Side-chain swaps in a minibinder against NP_2262A

The target is the ABM domain of the putative heme-binding protein NP_2262A from Natronomonas pharaonis.

Target sequence: GTMGMFYTVKPDYREDFVETFDEVGGLLADMDGHLETQLMVNEDDENDMFIASQWRDKEAAMAFFRSDAFRETVEYGREVLADRPRHVF

Starting binder: SEEVFKKLEKTILDSLKEMRKQNPSVTTMMAAWFLLSEVVYFFEENGVEDKKLKDELFEYTFRVIEDWFENN

The two are predicted to dock like this:
């Protein structure tokens, strides 16, 4: 199913966040079991963003969430996000 | 003290119950993405700074989530 998360990025880090997303996207594109991960930016407030991610394989997604790569993105978020991420179902 | 593991577990379990109440179809993947993202805020709120302890708490969170979905 579709997974999603809302992020509010500090204005000074907007471009950095997008670049980091592109780098992580490159990693995800090579992972077996990953289908698609997209970044959407709110046109009315460019610091509000939504990431949607789709996976074919639950075990592949869980392996990514357990990985050093994912942990680094979470820790990076502590430096660049203005607020805690918020989930949608 | 090792009470930090119990506190984290309670936080995770409470969140899982609330997530399922709001969406009965919530999946392990959805919960993992959100809750593993939340763990770094737990570290700040509870003064967890040691890298080895952070690593152990991340891994513990993952196991709590998986066990919960296997048994609920």
């Amino acid at each position: 199913g579709t997974m999603g998360m809302f992020y509010t990025v500090k204005p000074d880090y907007r471009e950095d966040f997008v670049e980091t997303f592109d780098e992580v996207g490159g990693l995800l594109a090579d992972m077996d079991g990953h289908l698609e991960t997209q970044l959407m930016v709110n046109e009315d407030d460019e610091n509000d963003m939504f990431i949607a991610s789709q996976w074919r394989d639950k075990e592949a997604a869980m392996a990514f969430f357990r990985s050093d790569a994912f942990r680094e993105t979470v820790e990076y978020g502590r430096e660049v996000l203005a607020d805690r991420p918020r989930h949608v179902f | 003290s090792e009470e930090v593991f119990k506190k984290l577990e309670k936080t995770i379990l409470d969140s899982l119950k609330e997530m399922r109440k709001q969406n009965p179809s919530v999946t392990t993947m959805m919960a993992a993405w959100f809750l593993l993202s939340e763990v770094v805020y737990f570290f700040e709120e509870n003064g967890v700074e040691d890298k080895k302890l952070k690593d152990e708490l991340f891994e513990y969170t993952f196991r709590v989530i998986e066990d919960w979905f296997e048994n609920n």

All structures and outcomes here are computed, not measured by experiment.

Round 1 makes the swap Q22A in the binder's first helix, where the glutamine rests against target F89. The variant probably binds about as tightly as the starting design, which stays the reference for comparison. Alanine still reaches F89, suggesting that the glutamine's amide adds little.

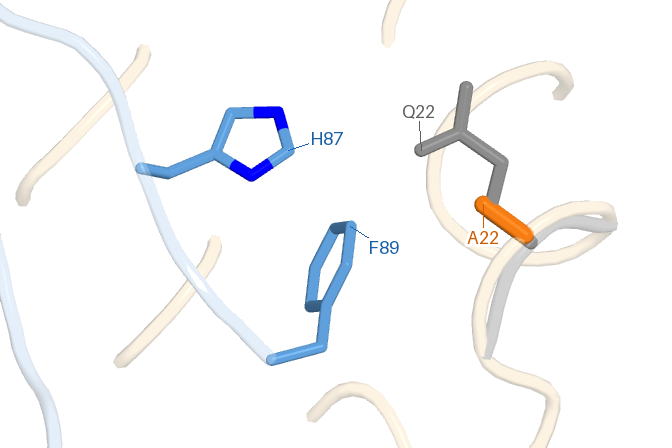
Q22A beside target H87 and F89, with the old side chain gray, the new one orange and target residues blue. The close-ups each come from a single predicted structure, whose polar contacts are dashed; the description keeps to bonds found in a majority of the models.

Round 2 tries W33I in the second helix. The tryptophan touches target M3, G4, M5, I51, S53, F65 and F70, and hydrogen-bonds to target Y7. In silico, the swap should lower affinity, so it is dropped. Isoleucine retains M3, M5, F65 and F70 but loses the rest. It is probably too small for this pocket, and it has no ring NH to offer Y7.

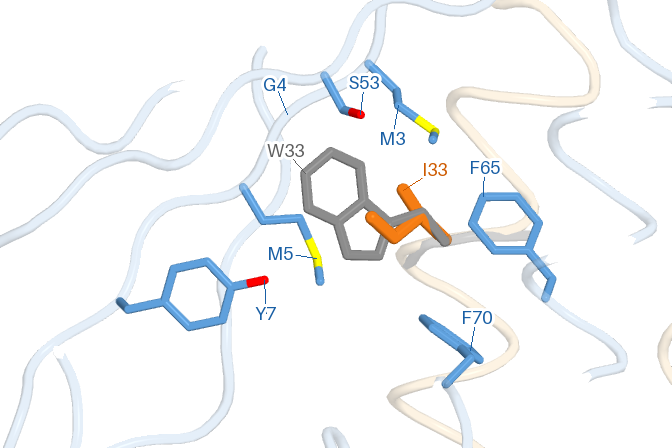
W33I among target M3, M5, Y7, F65 and F70.

Round 3 pairs N23G with K54D. Binder N23, in a loop, leans on target F89, while K54 in the third helix only grazes target R71. The variant is predicted to be far less able to bind and is discarded. Glycine has no steady contact and may loosen the loop. Aspartate forms a salt bridge with R71 but sits near target E75, which may repel it. Either swap could be responsible.

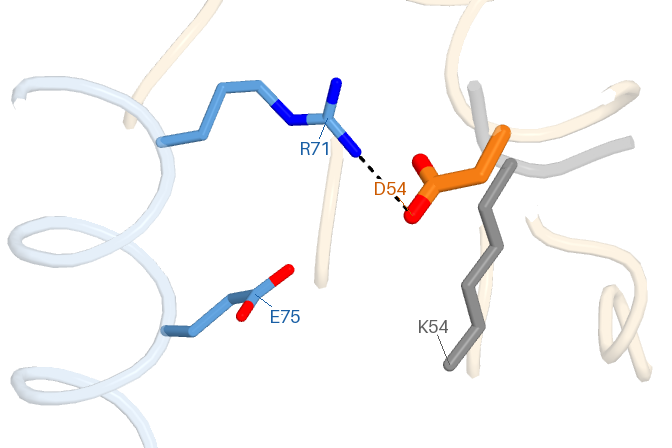
K54D near target R71 and E75.

Round 4 combines N23S, at that same F89 contact, with M29A in the second helix, where methionine meets target M3, K58 and A61. The binding outlook is likely neutral, and the reference stands. Serine holds on to F89, while alanine touches target M3, K58, M62 and F65. A long side chain appears unnecessary at binder position 29.

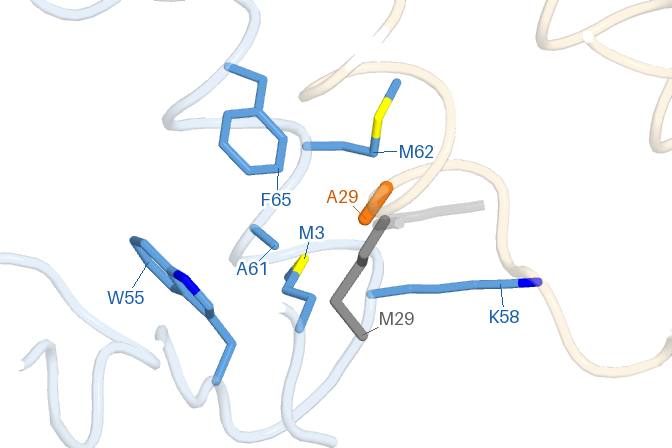
M29A among target M3, K58, A61, M62 and F65.

Round 5 makes E38D, shortening a second-helix acid that forms a salt bridge with target R84. The prediction flags it as probably tighter, and it becomes the reference. Aspartate keeps the bridge. A shorter side chain may give up less freedom on binding, but the contacts themselves do not explain the gain.

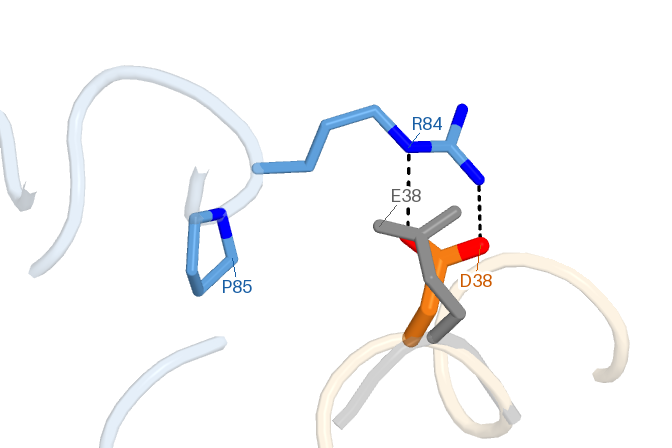
E38D beside target R84 and P85.

Round 6 tries M30L in the second helix, where methionine lies against target M3 and F89. By computation, affinity should hardly change, and the swap is not kept. Leucine has the same partners, so either hydrophobic side chain seems to serve.

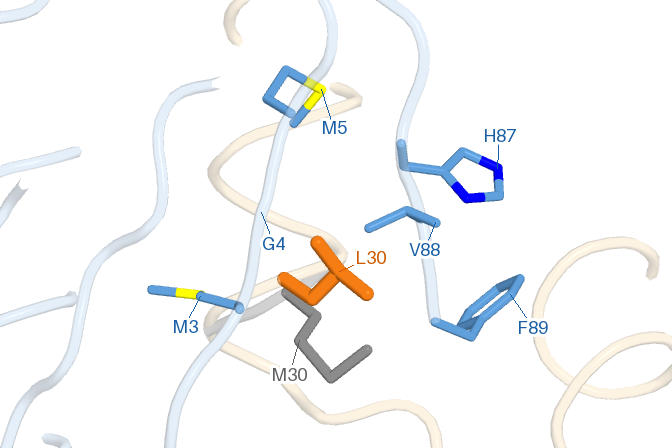
M30L near target M3, M5, H87 and F89.

Round 7 joins M29P and D38Q, replacing the methionine on target M3, K58 and A61 and the aspartate paired with target R84. The binder is expected to be better able to bind, and both swaps enter the reference. Proline keeps the methionine's partners and adds target M62 and F65; near the start of a helix, its rigid ring is often tolerated. Glutamine gives up the salt bridge, lies along R84 and hydrogen-bonds to the backbone of target P85. Either change, or both, may supply the benefit.

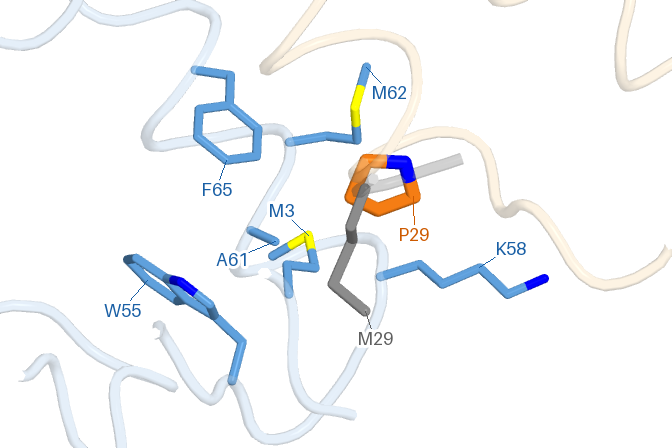
M29P among target M3, K58, A61, M62 and F65.

Round 8 makes P29R, removing the ring that sits among target M3, K58, A61, M62 and F65. The modelled outlook for binding is negative, so proline stays. Arginine reaches target D57 and hydrogen-bonds to the backbone of target W55, but leaves M62 and F65. A long, charged side chain probably suits this largely hydrophobic patch less well than a compact one.

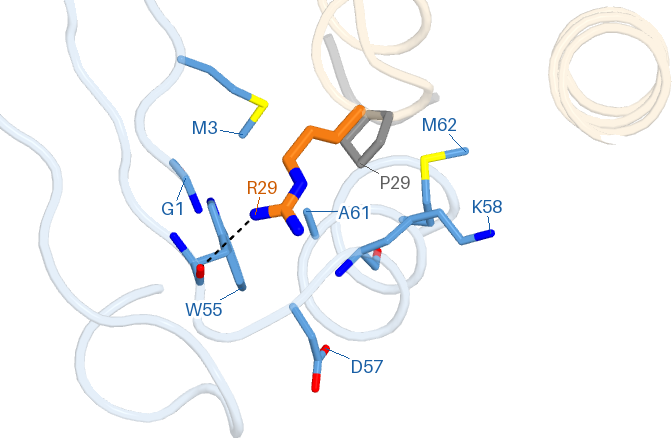
P29R near target M3, W55, D57, K58 and A61.

Round 9 combines W33I with Q38D. The tryptophan fills the pocket by target Y7, and the glutamine engages target R84 and P85. This pair is flagged as probably far looser than the reference and is set aside. Aspartate regains the R84 bridge but loses the backbone hydrogen bond, while isoleucine touches only target F65 and F70. Round 2 suggests that losing tryptophan explains at least part of the drop.

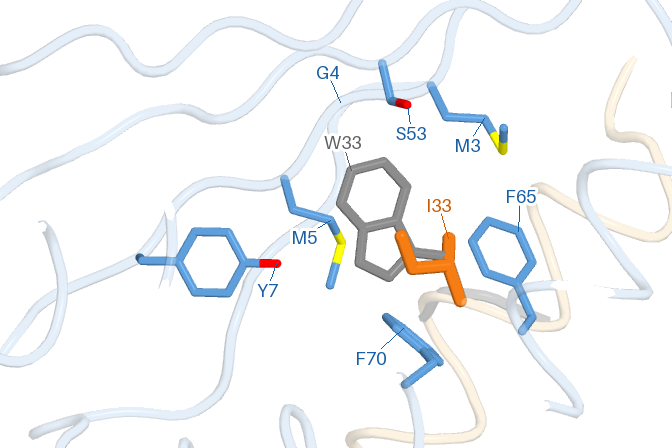
W33I with target M3, M5, Y7, S53, F65 and F70.

Round 10 pairs P29V, in the patch around target M62, with F34Y, whose phenylalanine rests on target M5 and H87 from the second helix. In silico, these swaps should reduce affinity, and the reference is unchanged. Both new residues keep their predecessors' partners, so the contacts offer no clear explanation.

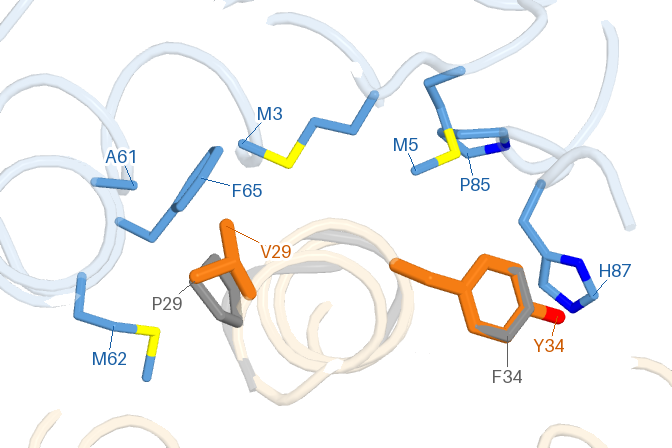
P29V and F34Y near target M3, M5, M62, F65 and H87.

Round 11 makes L36G, removing a second-helix side chain that touches target F70. The variant is predicted to be slightly better able to bind and becomes the reference. Glycine only brushes target F70 and V74, but binder F58 and F62 now meet F70, and binder A32 meets target F65. The space may let these neighbours settle closer, although binder E59 loses its bridge to target R66, and glycine usually costs helix stability.

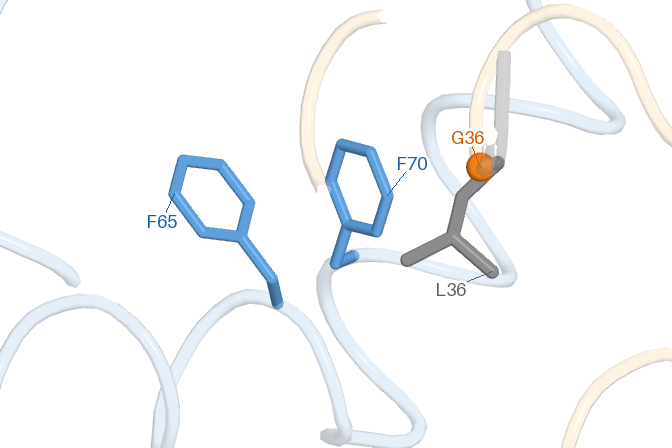
L36G beside target F65 and F70.

Round 12 tries D55W and F58E in the third helix. The aspartate forms a salt bridge with target R71, and the phenylalanine lies against target F70 and R71. The predicted effect on binding is about neutral, so neither is kept. Tryptophan now rests on R71 and glutamate supplies the bridge, though close to the like charge of target E75. The positions seem to have roughly traded roles.

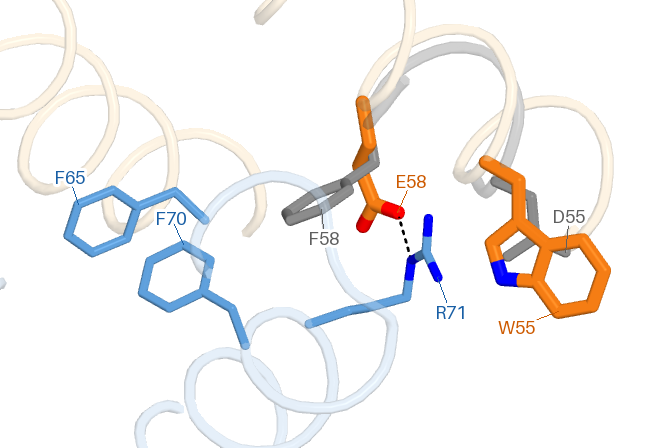
D55W and F58E near target F65, F70 and R71.

Round 13 combines F34Y with R63D. The phenylalanine touches target M5 and H87, while the third-helix arginine has no lasting target contact. The pair comes out as probably slightly tighter, and both swaps join the reference. Tyrosine adds target R86. Binder D63 and E59 form salt bridges with target R66, which also gains a backbone hydrogen bond with binder F62. Reversing the charge near R66 plausibly helps, but neither swap is tested alone.

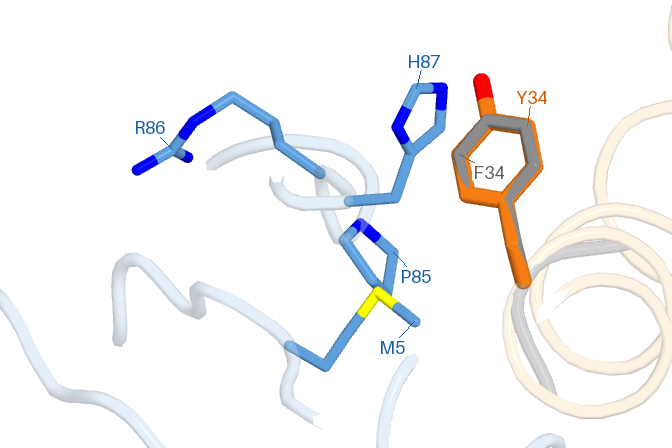
F34Y beside target M5, P85, R86 and H87.

Round 14 makes W33V and S37W, changing the pocket tryptophan and a serine one turn along that touches target P85. In the model, affinity should fall sharply, and the pair is dropped. Valine retains only target M3, F65 and F70. The new tryptophan spreads across target residues including M5, Y7, F70, V74 and L81, without restoring the Y7 hydrogen bond. Bulk nearby apparently cannot replace the ring at position 33, and may carry its own cost.

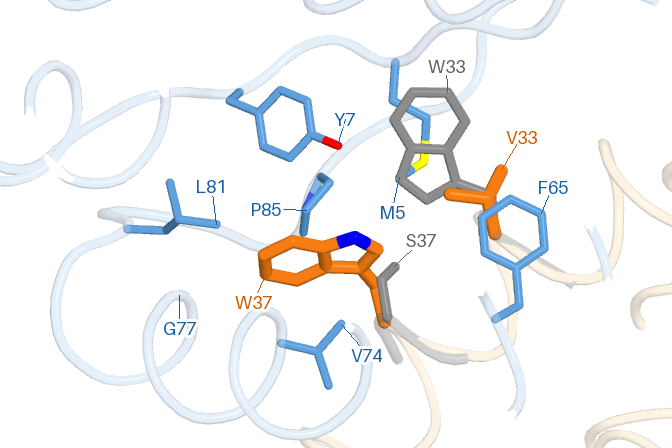
W33V and S37W among target M5, Y7, F65, V74, L81 and P85.

The best design of the series is the round 13 reference, which carries M29P, F34Y, L36G, E38Q and R63D relative to the start. It is predicted to bind far better than the starting binder, with a confidently modelled interface.

Final binder: SEEVFKKLEKTILDSLKEMRKQNPSVTTPMAAWYLGSQVVYFFEENGVEDKKLKDELFEYTFDVIEDWFENN

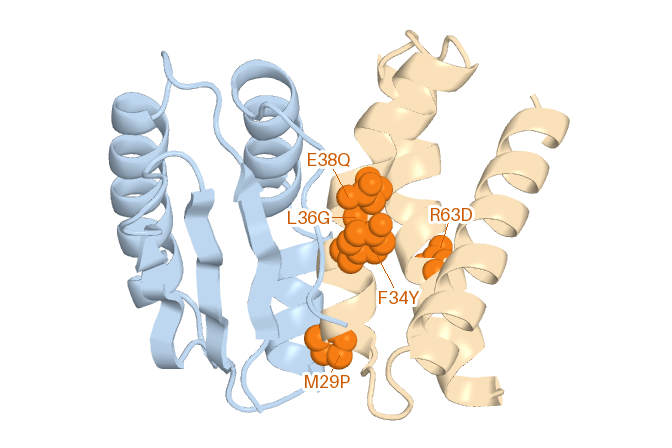
The final complex, with the target pale blue, the binder pale orange and side chains that differ from the start as orange spheres.

Above all, the predictions favor tryptophan at binder position 33, reaching between the target's strands and its F65 and F70 to hydrogen-bond with Y7. They also favor a compact residue at 29, best seen with proline alongside a glutamine at 38 that reaches the target's P85 backbone. Methionine or leucine serves at 30, glycine has a slight edge over leucine at 36, and the best design sets an aromatic ring at 34 against target M5 and H87.

Around this core, the favored design places binder F58 and F62 on target F70 and meets the target's arginines with acids: binder E44 with R78, E45 with R84, D55 with R71, and E59, D63 and E66 with R66. Most of these pairings are not tested individually. The predictions argue against smaller branched residues at 33, arginine at 29, and the combinations of valine at 29 with tyrosine at 34 and of glycine at 23 with aspartate at 54.